# Side-chain changes in a minibinder against P40896

The surface this minibinder covers lies near the C-terminus of its target, the protein with UniProt accession P40896. It is made up of β-strands, the loops around them and a short stretch of helix.

Target sequence: MLMPKSVALLRIRYTLEAALARGFTTVRDCGGAEGFLKAEIRQGSLNGPRLITCGHAISQTGGHGDLRSGALPASAFDSCSCHFGQVGVVADGVPECYKAAREEFRRGADFIKIMGGGGVASPTDKISNKQFCDDEIKALVDVANSYHTYVTAHAYTAEAIQNCIKLGVKGIEHGNLLDERTAELMAELGCYLTPTLVTYKVMGSDQFSAFLGPENSRKNTEVLYKGIDAMKIAQKKKVKICFGSDLLGPLYGYQTQEFRIRGKVQTTQEILLSATVTPAEMNGLGDKLGQIKPGFIADLLMMKSNPLDDITILDEPESNILFVMKEGRIY

Starting binder, 99 residues: GDEVRIETHIFPIVGPFLAELLKEALKLLKKEFGAELEVEIRVETGIIRLEVRIDSPEAERLREAILMLLFELIYALMEGDPEAIERALRELKELLDEL

Backbone model:
Amino acid sequence: MLMPKSVALLRIRYTLEAALARGFTTVRDCGGAEGFLKAEIRQGSLNGPRLITCGHAISQTGGHGDLRSGALPASAFDSCSCHFGQVGVVADGVPECYKAAREEFRRGADFIKIMGGGGVASPTDKISNKQFCDDEIKALVDVANSYHTYVTAHAYTAEAIQNCIKLGVKGIEHGNLLDERTAELMAELGCYLTPTLVTYKVMGSDQFSAFLGPENSRKNTEVLYKGIDAMKIAQKKKVKICFGSDLLGPLYGYQTQEFRIRGKVQTTQEILLSATVTPAEMNGLGDKLGQIKPGFIADLLMMKSNPLDDITILDEPESNILFVMKEGRIY
Amino acid sequence: GDEVRIETHIFPIVGPFLAELLKEALKLLKKEFGAELEVEIRVETGIIRLEVRIDSPEAERLREAILMLLFELIYALMEGDPEAIERALRELKELLDEL
Repeated sequence: MLMPKSVALLRIRYTLEAALARGFTTVRDCGGAEGFLKAEIRQGSLNGPRLITCGHAISQTGGHGDLRSGALPASAFDSCSCHFGQVGVVADGVPECYKAAREEFRRGADFIKIMGGGGVASPTDKISNKQFCDDEIKALVDVANSYHTYVTAHAYTAEAIQNCIKLGVKGIEHGNLLDERTAELMAELGCYLTPTLVTYKVMGSDQFSAFLGPENSRKNTEVLYKGIDAMKIAQKKKVKICFGSDLLGPLYGYQTQEFRIRGKVQTTQEILLSATVTPAEMNGLGDKLGQIKPGFIADLLMMKSNPLDDITILDEPESNILFVMKEGRIY
Repeated sequence: GDEVRIETHIFPIVGPFLAELLKEALKLLKKEFGAELEVEIRVETGIIRLEVRIDSPEAERLREAILMLLFELIYALMEGDPEAIERALRELKELLDEL
């Protein structure tokens, strides 16, 4: 996260090319991928997935998207534009929320990502935090609605999730601590859940637990064990579930392991729909992506084996993907 | 003994209309090649299982080219472009004629 911008740019290129090779023809980024990357991919200057981007995640001061040390002055935030890979921006109060959301759309965002609750890998918050006042969330939703798109929110707890979706937030990222009542409300309101179980498994492993530090390691452990149960609850209550991995930096290579983890909870068909049809619908692309039909965009994988028989072949893409097609071009 | 079996599965989920178009296009191709080309298409919960059996020992040498042209045929069917469909079938036929 704290590397020269030129190095960060080279790593993003590598990451995007690798994601495409692993079969991800469309990726929704919830912080760090700015709109200029979409243009470079569209022009053919970069090989990579189609990007659906929020630009920066919007956070309150001291929230999950605020990665500043508590010792830094408040003005230090505004200088983060020189660090490619910056996940978030800070906005406090209704006028700043309007401006922050509009700025992301001006820069090419397709949707708005907010931090509706505390996180695991941030220095100044707790998982139990509910973040933003109701007026601030409503302001962000109003801007997204004026652009005919949506707000999705990082949130773990039932309270944070319910607050966001009652105010018009369409999507919830992670949701590891949701309960049955919250899942019922999500289903009733037509909201989407994007669980990201692999990141907690990888970050809790002996190899990577040092990245978190003691407090964040405790936060990660709490969400790791409850995330499976939350997915079972969401599935039982018929919440619309999308596929996500939420992997940071060098961990991006583990993204396909999410298929394997979900195989313990979902049927193979449910997993495939969560990576194709459901996210296409969430992003207003359900009549163009996510299925092989005449008139749809030709994003196709040719596989050696059938993932309906064994979903884990998607966690072994080098051995099982023969060809990747994106927009009719074989990569 | 010299038959080469090429089996592949195409993802993501396929609608029944496109599967029927693919079956008709490959039926025309099979008619032109007679018994030397056997094609099995099964739609398994929206995934095409495509098996192509070619009675020629050289078919393994052309395996990737055959698979790429089948992939391009599926693309042409998705576009609904009759000239692209005809071109893909002709190229596949020409490749198979080399066997």

Every structure described here, and every gain, loss or lack of change in binding, comes from computation rather than measurement. Each mutant is built on the working design, meaning the best one so far, and is compared with it. The first working design is the starting binder, whose placement on the target is uncertain.

## G15A

Looking at G15A, the predicted binding verdict is unfavorable. Binder position 15 lies in a loop, where alanine adds a methyl group and restricts the backbone conformations available to glycine. Neither version settles into a reliable position on the target, so there are no contacts to explain the difference. The starting binder remains the working design.

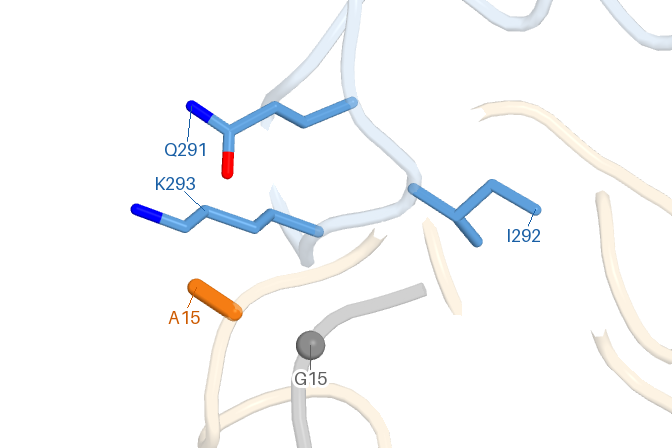
Binder mutation G15A, with the old residue in gray, the new one in orange and target residues Q291, I292 and K293 in blue. In every panel, a dashed line is a polar contact in that particular model; the text follows the consensus of the predictions, so the two can differ.

## G15S

When G15S is introduced, the complex with the target is predicted to be tighter. The binder now has a defined placement, in which S15 makes a backbone-to-backbone hydrogen bond with target I292 and rests against target K293.

Glycine and alanine have the same backbone groups, so that bond alone cannot explain the preference for serine. Its small polar side chain may favor a loop shape that lines up with the target. G15S is carried forward.

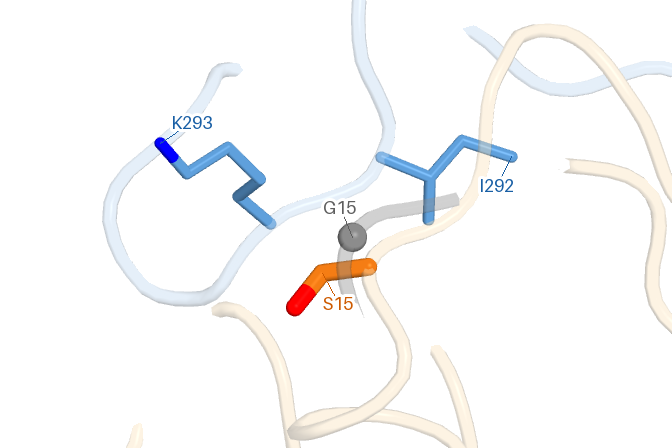
Binder mutation G15S with target I292 and K293.

## H9W and F71W

As far as binding the target goes, H9W with F71W is predicted to be strongly detrimental. Beforehand, H9 in the binder's first strand pairs its backbone with target M303 and touches target S305 and N306. F71, in the binder's second helix, sits against a hydrophobic patch of target L300, L301, M302, F323, M325 and I330.

With both tryptophans, the binder can no longer be placed reliably. The larger ring may overcrowd the patch, although the two mutations are not separated here. Neither is kept.

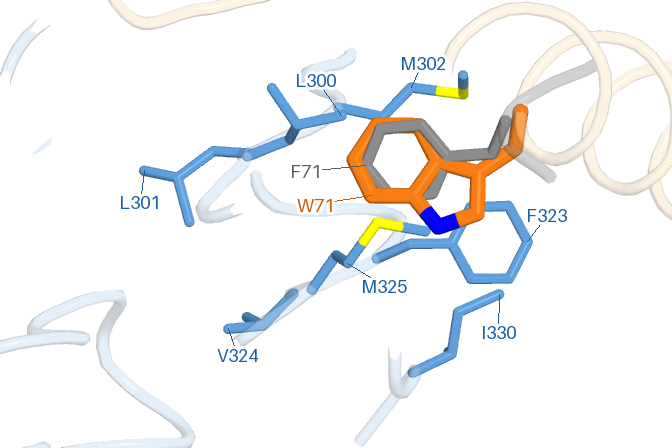
Binder mutation F71W with target L300–M302, F323–M325 and I330.

## I47M and M78D

Bottom line on I47M with M78D: much poorer predicted binding. In the working design, I47 in the third strand touches target P307 and L308. M78, in the second helix, lies against target I292, F296, A298 and L300, and its backbone hydrogen-bonds to that of target G295.

The mutant has no dependable placement. I47M preserves hydrophobic character, whereas M78D would put a charge among nonpolar groups, where shedding water is costly. That makes aspartate the likelier cause, though only by inference. Both mutations are dropped.

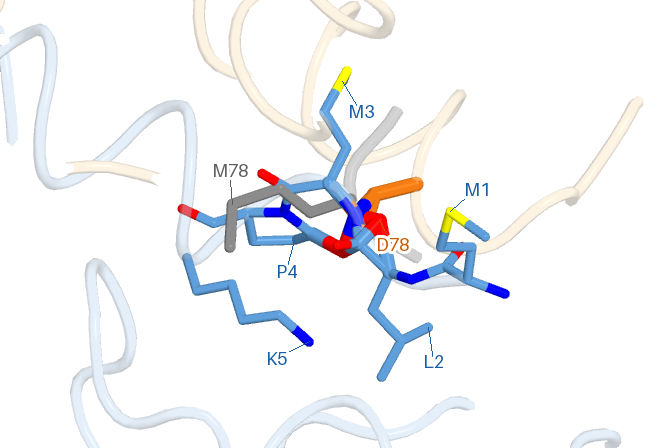
Binder mutation M78D, with the old binder overlaid on the new pose and target M1, L2, M3, P4 and K5 drawn.

## H9Y and T45N

Due to H9Y and T45N, the modelled interaction is greatly reinforced. Binder Y9 keeps the backbone bond to target M303 and the contacts with S305 and N306, and it also reaches target K304. In a binder loop, T45 rests on target L308, which N45 only grazes.

Elsewhere, binder P12 gains contacts with target G290, Q291 and L300, while binder I47 loses target P307. A better-seated first strand and adjoining loop could account for the gain, but neither mutation can be credited alone. Both join the working design.

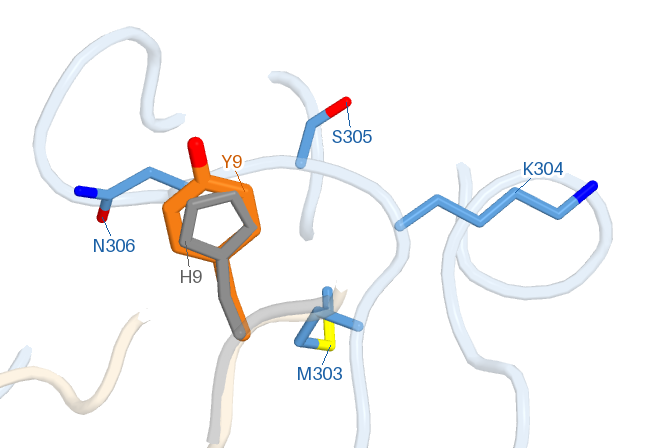
Binder mutation H9Y with target M303, K304, S305 and N306.

## P12S

Looking at P12S, the computed binding verdict is strongly unfavorable. P12, in the loop after the binder's first strand, nestles among target T276, G290, Q291, I292 and L300. Serine retains only I292.

The effects spread: binder S15 and L18 lose target K293, and binder E44 loses its hydrogen bond to target N306. New contacts, including binder I13 with target L273, do not compensate. Proline probably both fills this space and holds the loop in shape, since its ring restricts the backbone. P12 stays.

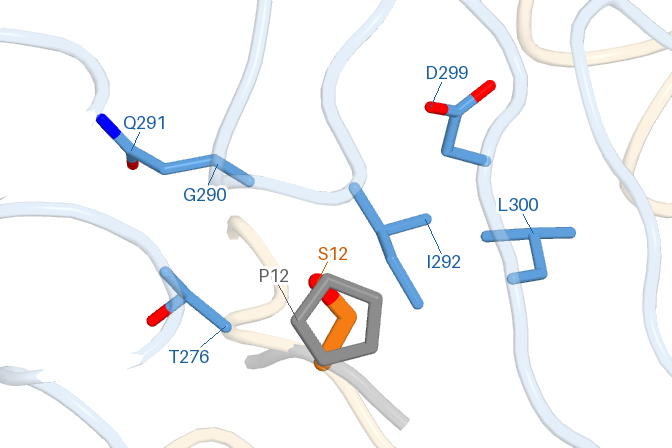
Binder mutation P12S with target T276, G290, Q291, I292, D299 and L300.

## I10W and F71I

When I10W and F71I are introduced, the complex is predicted to be much weaker. I10, in the binder's first strand, bridges target I292 and M302, but tryptophan touches only M302. On the second helix, I71 keeps part of the hydrophobic patch while losing target L301 and I330. Binder I13, F17 and L18 also lose contacts along the target loop from Q291 to P294.

Both replacements are hydrophobic, which suggests that shape matters too, though their separate costs are unknown. The working design is unchanged.

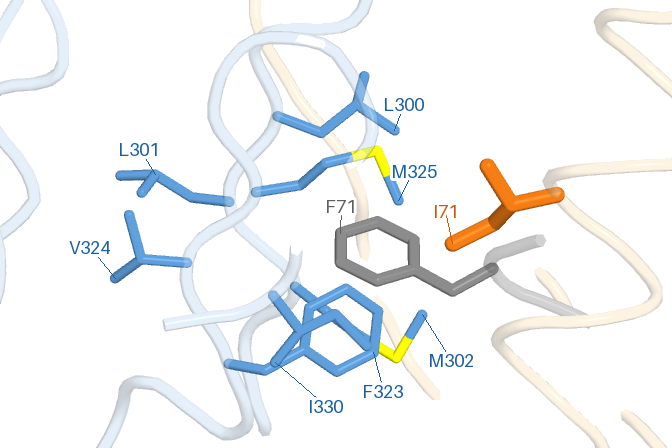
Binder mutation F71I with target L300–M302, F323–M325 and I330.

## T8W and V14W

For binding the target, T8W with V14W is expected to be highly detrimental. T8, in the binder's first strand, touches target M302 and hydrogen-bonds to the backbone of target M303. W8 keeps M302 and reaches target L322 but gives up that bond. In the binder's loop, W14 touches target I292, as valine does.

Meanwhile, binder P12 loses target G290 and L300, and binder I13 loses target Q291. Making room for the bulky rings may shift the loop, outweighing the contacts gained. Neither mutation is retained.

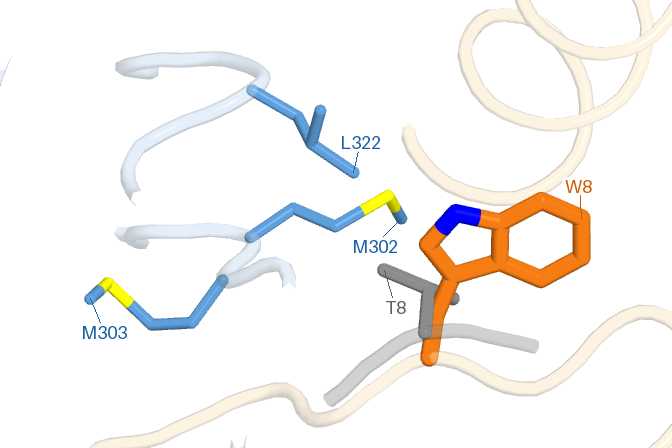
Binder mutation T8W with target M302, M303 and L322.

## T8I and F17E

The bottom line on T8I with F17E is improved predicted binding. Binder I8 stays against target M302 without threonine's hydrogen bond to M303. In the binder's first helix, E17 touches target P294, as phenylalanine does. The hydrogen bond from binder E44 to target N306 disappears.

These contacts do not explain the gain. Isoleucine may suit the nonpolar methionine better, or glutamate may suit a partly exposed helix position. The two mutations enter the working design together.

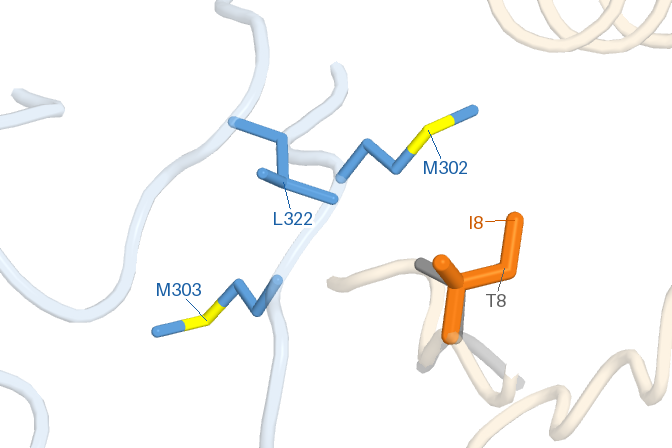
Binder mutation T8I with target M302, M303 and L322.

## Y9H and P12H

Due to Y9H and P12H, the predicted interaction is severely undermined. Histidine at binder position 9 preserves the backbone pairing with target M303 but loses K304. Binder H12 keeps target I292 and L300 and hydrogen-bonds to the backbone of target D299, yet loses proline's contacts with T276, G290 and Q291.

Even a new salt bridge between binder R49 and target D309 does not rescue the mutant. Given P12S, removing proline is a plausible cause, and Y9H may contribute. Both are discarded.

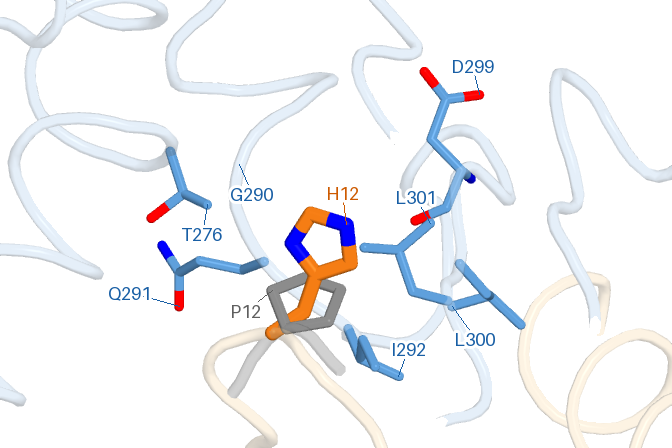
Binder mutation P12H with target T276, G290–I292 and D299–L301.

## I10N and E17F

Looking at I10N with E17F, the verdict on predicted binding is very unfavorable. In the working design, I10 lies against target I292 and M302, and E17 against target P294. The mutant's position on the target is uncertain.

Earlier designs are well placed with F17, so suspicion falls mainly on asparagine, whose polar amide would find little to bond with between two hydrophobic side chains. The working design keeps I10 and E17.

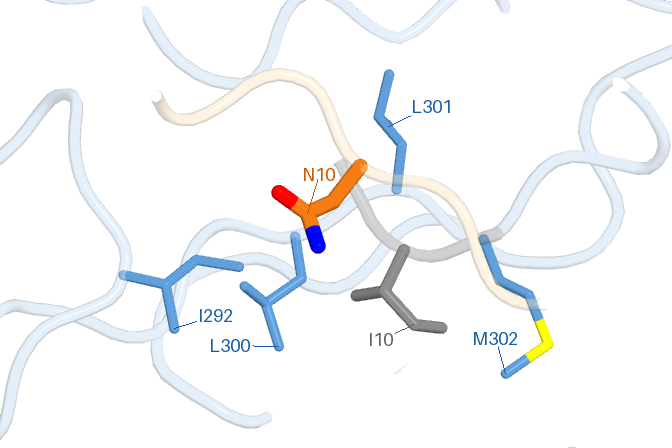
Binder mutation I10N with target I292, L300, L301 and M302.

## I8D and E17F

When I8D and E17F are introduced, the modelled complex is far weaker. Binder positions 8 and 17 still touch target M302 and P294, respectively, but the first strand's contacts rearrange. Binder Y9 loses target K304, binder I10 trades target I292 for L300, and binder F11 gains other contacts while losing its backbone hydrogen bond with target L301.

Aspartate is charged and generally a poor strand former, so it may disturb the pairing, although E17F could share the cost. Neither is carried forward.

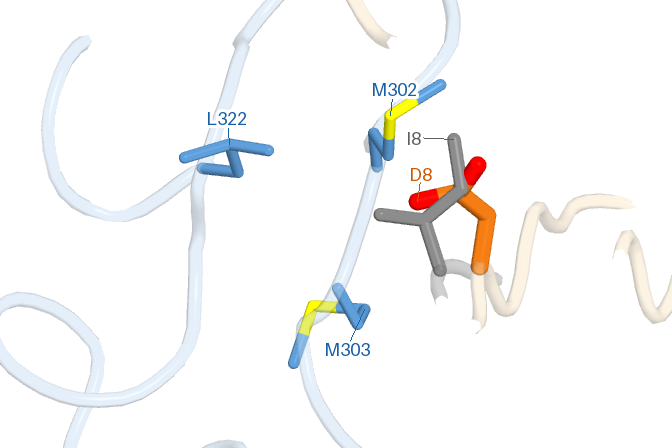
Binder mutation I8D with target M302, M303 and L322.

## V14M

As far as predicted binding goes, V14M is about neutral. Either side chain at this binder loop position touches target I292. Binder E44 regains its hydrogen bond to target N306, while binder I10, L18 and E72 lose target I292, K293 and I330, respectively. These shifts may roughly cancel, and V14 remains.

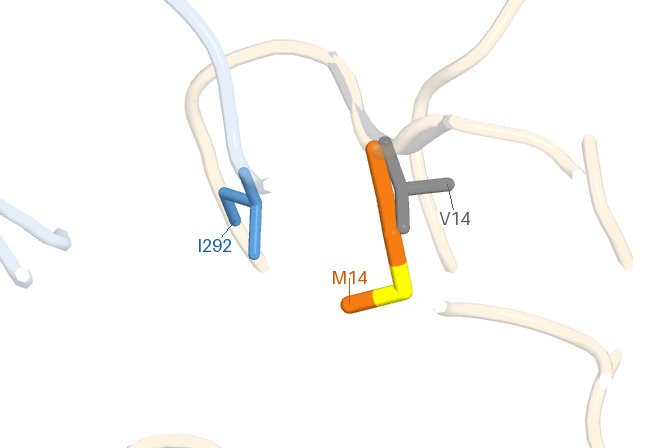
Binder mutation V14M with target I292.

## Y9W

Bottom line on Y9W: predicted binding is essentially unaffected. Like tyrosine, binder W9 pairs with the backbone of target M303 and lies along K304, S305 and N306. Binder I47 adds a contact with target L272.

This tolerance points toward F71W as the trouble in the earlier H9W and F71W mutant, although the surrounding sequence differs. Y9 stays.

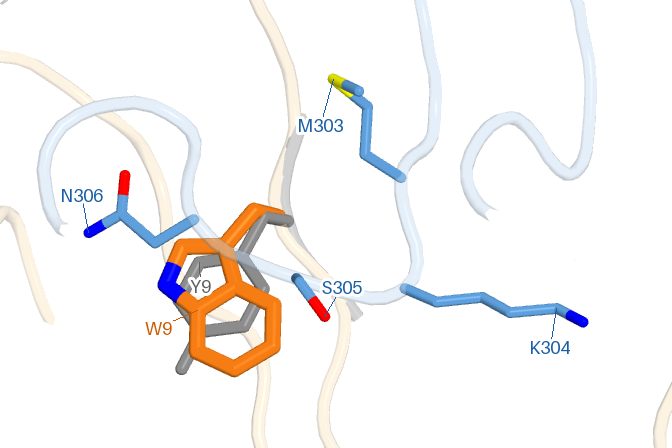
Binder mutation Y9W with target M303, K304, S305 and N306.

## The design with T8I, H9Y, G15S, F17E and T45N

The best design overall carries these five mutations. It has a confidently modelled interface and is predicted to bind far better than the starting binder.

Final sequence: GDEVRIEIYIFPIVSPELAELLKEALKLLKKEFGAELEVEIRVENGIIRLEVRIDSPEAERLREAILMLLFELIYALMEGDPEAIERALRELKELLDEL

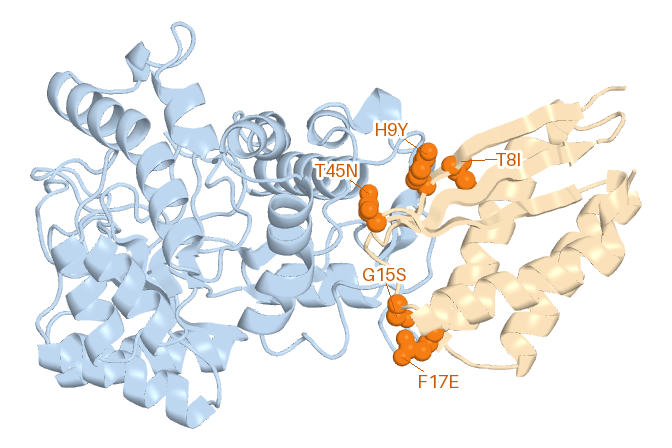
The whole final complex, with the target in pale blue, the binder in pale orange and the side chains that differ from the start as orange spheres.

## What this target wants from a binder

The predictions favor a strand and loop that pair with the target's backbone: binder Y9 with target M303, F11 with target L301, and I13 and S15 with target I292. Along this binder segment, single mutations support proline at 12 and serine at 15. Tyrosine or tryptophan suits 9, and valine or methionine suits 14. Paired mutations suggest medium-sized hydrophobic side chains, such as isoleucine, at 8 and 10.

The binder's second helix supplies a broad hydrophobic face. F71 covers the target patch around M302 and F323, M68 and Y75 flank it, and M78 meets target I292, F296, A298 and L300. The favored designs keep phenylalanine at 71 and methionine at 78, though neither position is varied alone.

The predictions argue against replacing binder P12. Less directly, they argue against charged or amide side chains at 8, 10 and 78, tryptophan at 8, 10 or 14, and a larger or smaller residue at 71. They favor keeping the strand and loop seated over adding a new contact elsewhere.